# Nanobody design against a FimD/PapC C-terminal domain

The target is a FimD/PapC C-terminal domain-containing protein from Gammaproteobacteria.

Target sequence: MVPRANQPVLVNFETTEGTPVFFELQNTNLPPLGTDVFDKDNQMIGVVAQGGKIYSRGIADKGQLHIKWNNHSCKATYQVPVQNNTGRPVVVPVYCEFY

Starting nanobody, numbered sequentially: EVQLVESGGGLVQPGGSLTLSCAASGSISRINLMAWYRQAPGKKRELVAGITDVGETFYMDSVKGRFTISRDNAKNSVYLQMNSLRAEDTAVYYCAARIRLDGRRDGAGLYWGQGTLVTVSS

Structure prediction before any mutation:
Amino acid sequence: MVPRANQPVLVNFETTEGTPVFFELQNTNLPPLGTDVFDKDNQMIGVVAQGGKIYSRGIADKGQLHIKWNNHSCKATYQVPVQNNTGRPVVVPVYCEFY
Amino acid sequence: EVQLVESGGGLVQPGGSLTLSCAASGSISRINLMAWYRQAPGKKRELVAGITDVGETFYMDSVKGRFTISRDNAKNSVYLQMNSLRAEDTAVYYCAARIRLDGRRDGAGLYWGQGTLVTVSS
């Protein structure tokens, strides 16, 4: 079956069901592999992967990342740029502000 | 309602191989991430390997080159091929899945299996 009505929605993809995102932390003090990442409402939205990258999918196109590990806590404001749906992850640099 | 069932654990000699399997079942709309964690006695649970719904993989440093994670999206299953096993790989291995139900946040979360024991001993 050839999709027809769903293709325009996929082309105009901006939100929670779509593009996988890797956030690249610009910090020098990075959370360990496997650290959970939450949004401002304490919903689990990502996981720390290799090299300080955070894998997320199905998140709002802008918001906050909240990360806690050991005795560190930080938050980052993010905005995911609008892109064509290629199926490849979008890479978004972020800086996590300690608090 | 969502269940993860692991299998494939056992006793193996150093240098040997095992394949772990995990199948997810229940009311599942999307699994964003499937992963294997492990926990040795007296240690924190640690991420071993993960694979995203677009096929990106990541591994803890000590298992890179020895372990390979793969997934079968049609079966909602994840596999961990473990080669060149060492005594320090002895642990209970847990399958984990991050699931996001369609259009609702109240079904999202990280779900865990019961674990399967891997013992590497001569």

However plausible they seem, the structures and binding effects described here are computed, not measured.

## CDR2 and the target strands

Step 1 makes D53N in CDR2, where the aspartate hydrogen-bonds to target Y55 and forms a salt bridge with target R57. The mutation is predicted to weaken binding and is dropped. The variant cannot be placed reliably, but losing the charge that pairs with R57 is a likely cause.

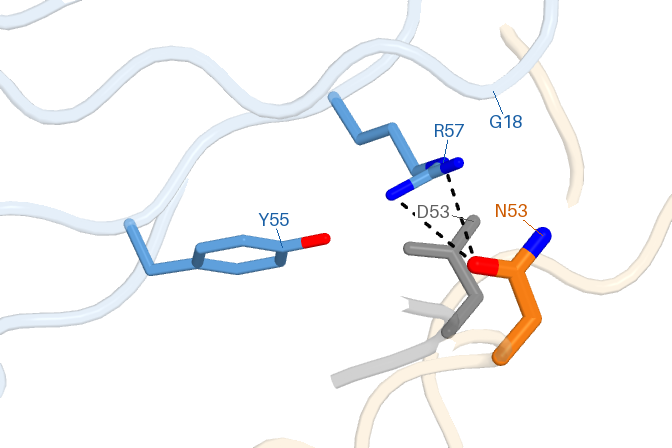
D53N beside target Y55 and R57, with the old side chain gray, the new one orange and target residues blue. Throughout, dashed lines are the polar contacts of just the one model drawn; a bond that most other predictions lack is treated as absent in the text.

Step 2, V54F, enlarges a valine resting against target P20 and P89. Predicted binding is about the same, so valine stays. The ring keeps both prolines and reaches target Y55, while binder R100 meets target E17 and binder R98 loses its hydrogen bond to the target G46 backbone. These changes may cancel out.

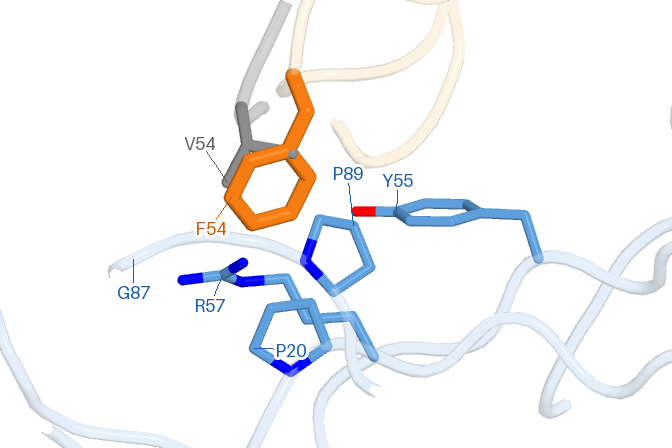
V54F with target P20, Y55 and P89.

Step 3, F58Y, adds a hydroxyl to a ring lying against target A49. The variant is a poorer predicted binder and is set aside. No dependable pose emerges; perhaps the site lacks room or a partner for the polar group.

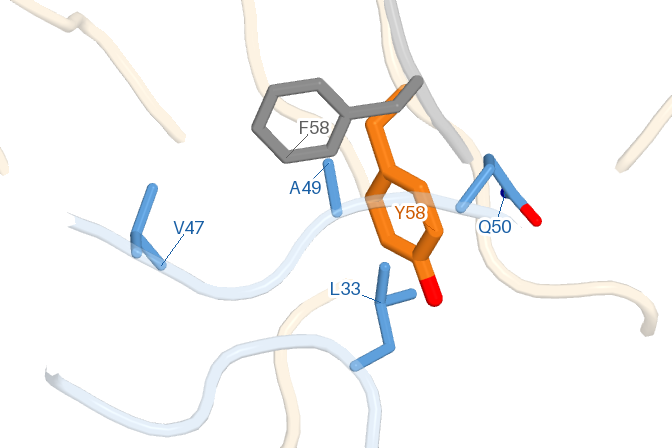
F58Y laid onto the earlier pose, near target L33, V47, A49 and Q50.

## CDR3 and the surface around target V47

Step 4 combines R100F+D102N in CDR3. R100 only grazes target G58, and D102 has no lasting contact. The pair is predicted to be advantageous and becomes the template, the design on which further mutations are made.

The pose shifts, with F100 lying across target M44, I45, G46, Y55, S56 and R57, and N102 against target G58. Binder L101 gains contact with target Q43 and a backbone-to-backbone hydrogen bond with target M44. Binder R98 reaches target V47 but loses its bond to G46, and binder R30 loses its salt bridge to target E17. Covering a largely nonpolar patch with a ring plausibly helps, though neither mutation can be credited alone.

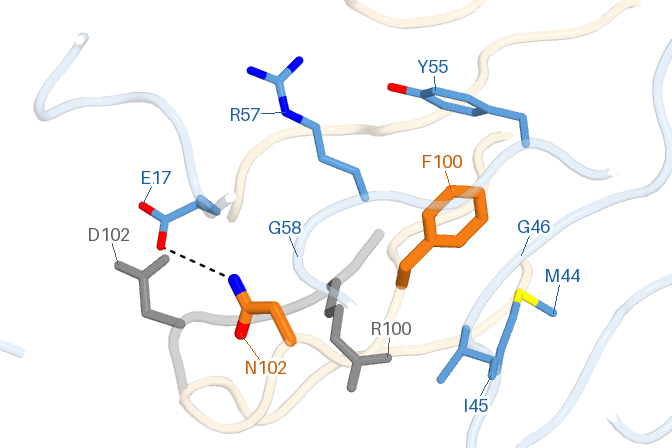
R100F+D102N with the old binder laid onto the new pose, near target M44, I45, Y55 and G58.

Step 5, R98I, removes an arginine that pairs with target D36, hydrogen-bonds to the G34 backbone and leans on M44 and V47. This is predicted to be severely damaging, and arginine stays. Without a trustworthy pose, a poor fit of the branched isoleucine cannot be separated from the loss of polar contacts.

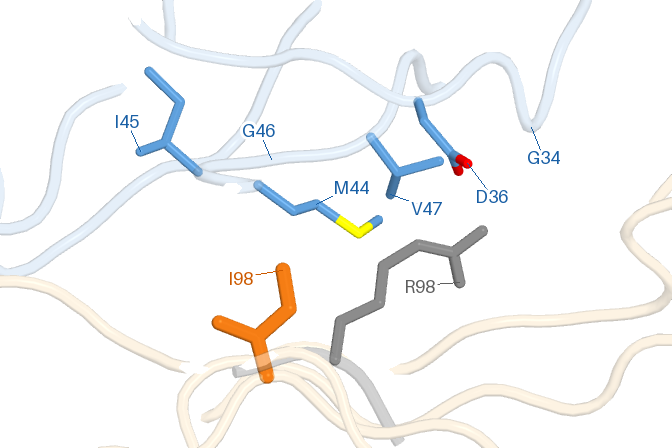
R98I with target G34, D36, M44 and V47.

Step 6 makes F58E, replacing a ring that now contacts target L33, A49 and Q50. The mutation is computed to be highly unfavorable and is discarded. Its pose is uncertain, but burying a carboxylate on this mostly nonpolar surface would be costly. Together with F58Y, it suggests a preference for a purely hydrophobic side chain.

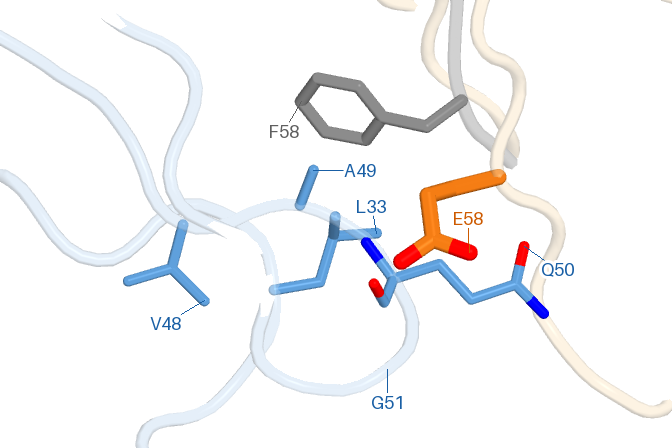
F58E with target L33, A49 and Q50.

Step 7, L33D, changes the binder's CDR1 leucine that touches target V47. It is predicted to diminish binding sharply, so leucine remains. The variant has no reliable placement. Aspartate probably both removes a hydrophobic contact and puts a charge where little water can reach it.

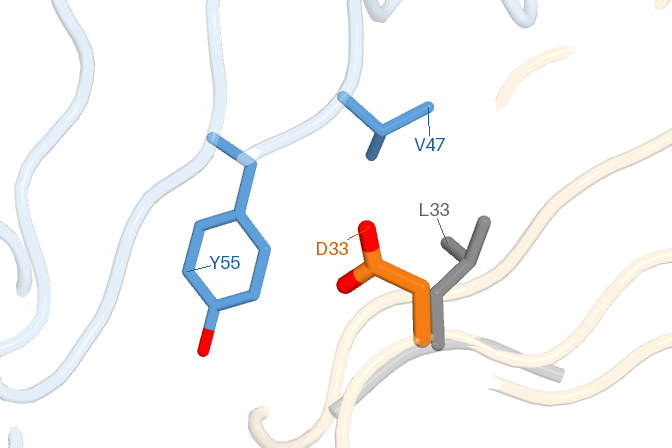
Binder L33D laid onto the earlier pose, near target V47 and Y55.

## CDR2 at target Q50 and F22

Step 8 makes Y59F at a residue whose backbone hydrogen-bonds to target Q50. The mutation is predicted to be tolerated, without enough gain to be kept. The bond survives, as expected for one that needs no hydroxyl, and binder R30 regains its salt bridge to target E17.

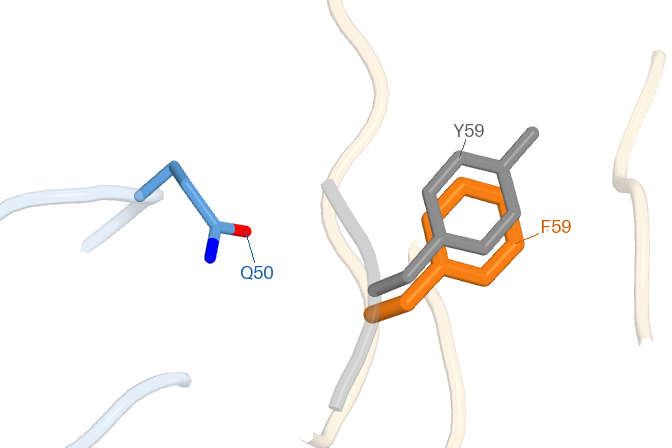
Y59F beside target Q50.

Step 9, V54I, extends a valine that in this template touches only target P20. It is predicted to strengthen binding and joins the template. Isoleucine contacts target P20, F22 and Y55, and binder L101 picks up target I45. Since phenylalanine brings no gain in the starting design, the benefit may come from shape more than bulk.

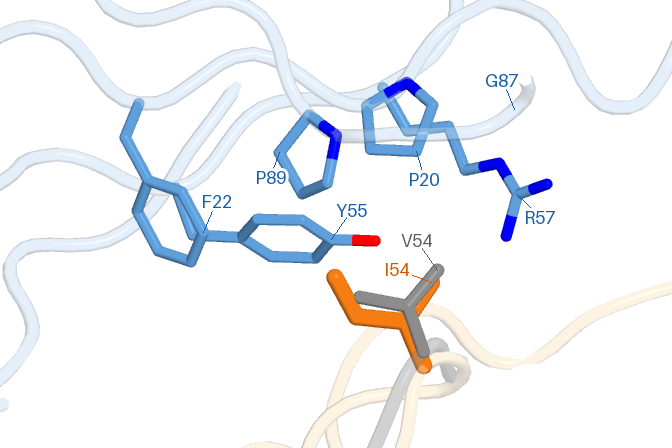
V54I with target P20, F22, Y55 and P89.

Step 10, E56D, shortens a glutamate lying against target F22. Predicted binding hardly moves, and glutamate is retained. Aspartate only skims F22, which suggests that this contact contributes little.

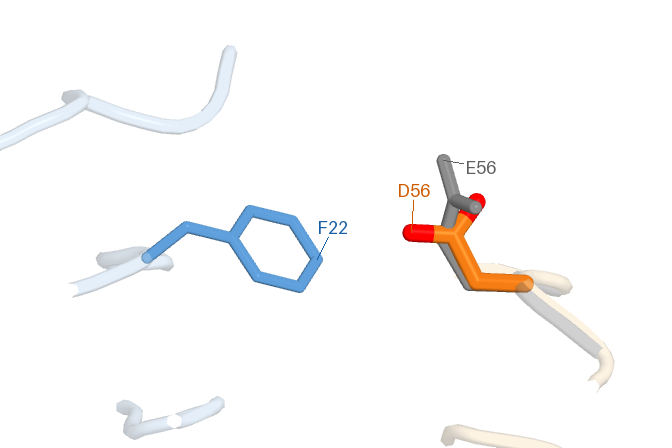
E56D beside target F22.

Step 11 repeats Y59F with I54 present, the tyrosine backbone still bonded to target Q50. The effect is again computed to be neutral, and tyrosine stays. This time F59 merely brushes target L33 and Q50, so even the backbone bond may be dispensable.

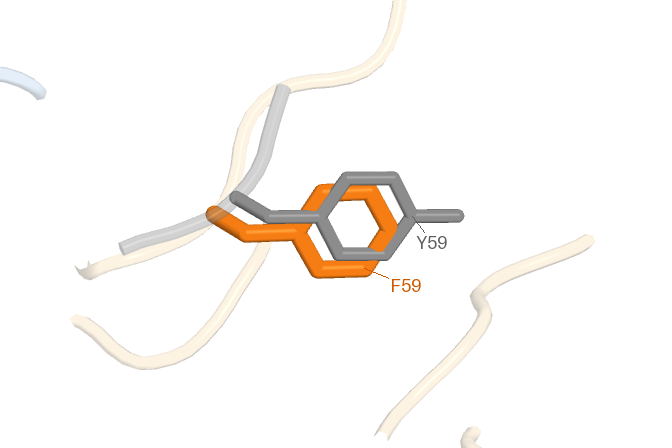
Y59F, with no target residue near enough to be drawn.

## The loops around target M44 and Y55

Step 12 pairs R98A+L110I. R98 still engages target G34, D36, M44 and V47, while L110 makes only glancing contact with D36 and M44. The combination is predicted to be tolerated, but offers no advantage and is not adopted.

A98 keeps only M44, and I110 stays peripheral. Binder Y37 now hydrogen-bonds to the target G34 backbone and binder L47 settles against G34, while binder I54 loses target F22. The new framework contacts may compensate for the arginine, so its salt bridge seems inessential, at least alongside L110I.

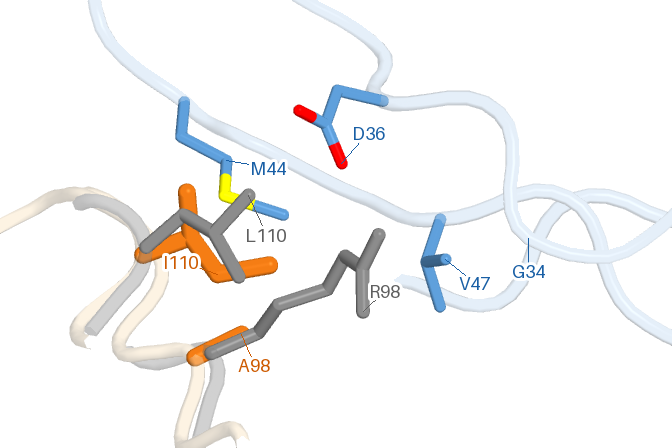
R98A+L110I with target G34, D36, M44 and V47.

Step 13 tries R98I on the current template, where the arginine has those same contacts. The result is a far poorer predicted binder and is rejected. I98 touches only target M44. Binder I54 loses target F22 and Y55, and binder F100 loses M44, although binder L47, D53 and I54 gain contacts with target G34, R57 and P89, respectively. Because the alanine variant also lacks the charge, the likelier problem is that branched bulk disturbs neighboring packing.

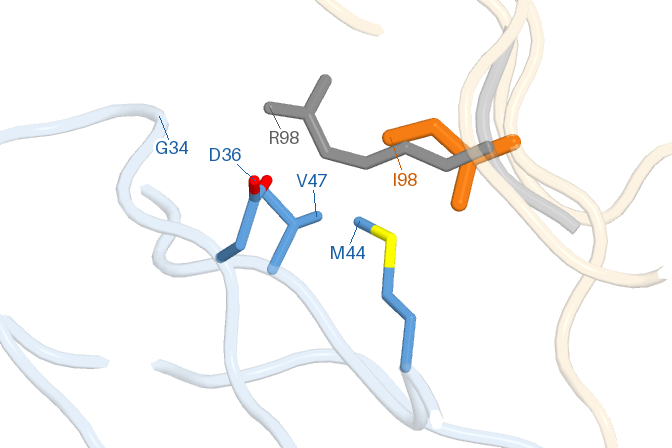
R98I in the I54 template, with target G34, D36, M44 and V47.

Step 14 makes R30T+F100I. R30 in CDR1 forms a salt bridge with target E17 but sits near the like charge of target R57; F100 covers target M44 through V47, Y55 and S56. The pair is computed to be unfavorable and is dropped.

T30 makes no steady contact, and I100 keeps only M44 and I45. Binder L101 loses target Q43 and its backbone bond to M44, and binder I54 trades target F22 for P89, while binder R105 reaches Q43. Reduced coverage at position 100 and the lost salt bridge could each contribute.

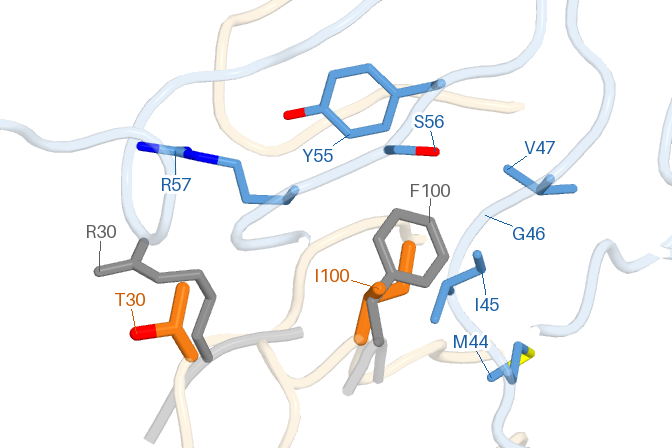
R30T+F100I with target M44, I45, V47, Y55 and R57.

Step 15, N102Q, lengthens an asparagine that here hydrogen-bonds to the target T16 backbone. Predicted binding is essentially unchanged, so asparagine remains. Glutamine bonds to the target R57 backbone and rests against R57 and G58, while binder L101 loses target I45. This looks like an even exchange.

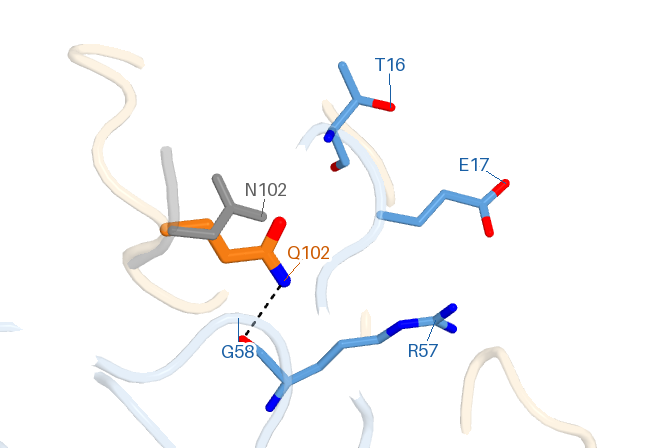
N102Q with target T16, E17, R57 and G58.

Step 16 makes L101R. The leucine touches target Q43 and I45, and its backbone bonds to that of target M44. The mutation is predicted to boost binding and enters the template. Arginine gives up I45, keeps Q43 and the backbone bond, and adds salt bridges to target D39 and D41. Its length and charge probably exploit an acidic loop that leucine leaves unused.

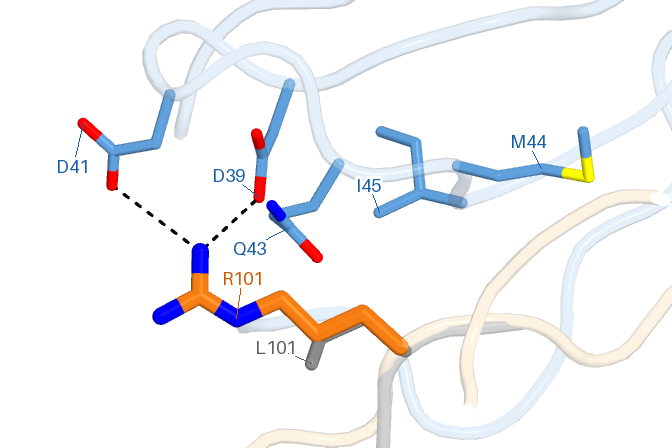
L101R with target D39, D41, Q43, M44 and I45.

Step 17, I54A, trims the side chain nestled against target P20, F22 and Y55. It is predicted to weaken binding, and isoleucine stays. Alanine scarcely reaches target Y55 and R57, and added contact between binder D53 and R57 apparently cannot replace the lost hydrophobic packing.

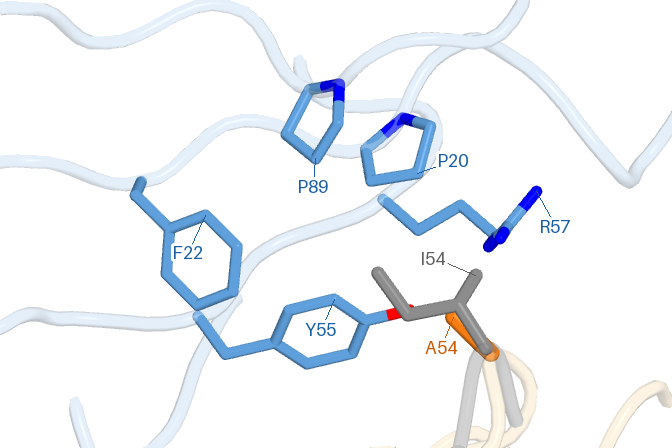
I54A with target P20, F22, Y55 and R57.

## The whole interface

The best design carries V54I+R100F+L101R+D102N. It is a far better predicted binder than the start, with an interface modelled at moderate confidence.

Final sequence: EVQLVESGGGLVQPGGSLTLSCAASGSISRINLMAWYRQAPGKKRELVAGITDIGETFYMDSVKGRFTISRDNAKNSVYLQMNSLRAEDTAVYYCAARIFRNGRRDGAGLYWGQGTLVTVSS

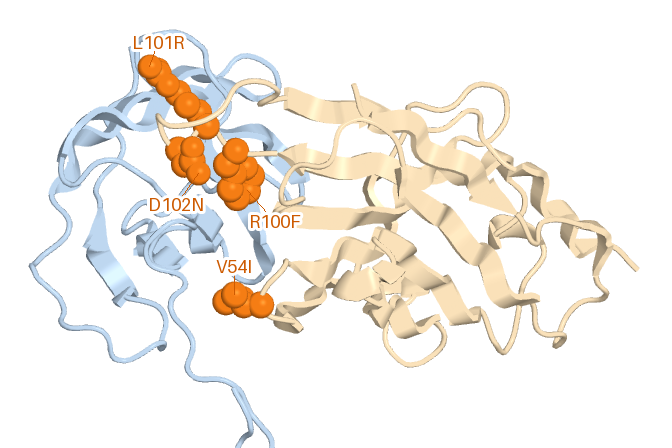
The final complex, with the target pale blue, the binder pale orange and side chains that differ from the start as orange spheres.

The predictions favor a hydrophobic center: binder L33 on target V47, phenylalanine at 58 by target A49, and isoleucine at 54 against target P20, F22 and Y55. A ring at 100 appears to suit the surface spanning target M44 and Y55, though the evidence comes only from paired mutations. Around this center they favor complementary charges, with aspartate at 53 facing target R57 and arginine at 101 facing target D39 and D41.

Binder positions 56, 59 and 102 accept conservative changes without predicted gain, and 98 accepts arginine or, alongside L110I, alanine. The predictions argue against isoleucine at 98, acids at 33 or 58, a hydroxyl on the ring at 58, neutralizing 53 and shrinking 54 to alanine.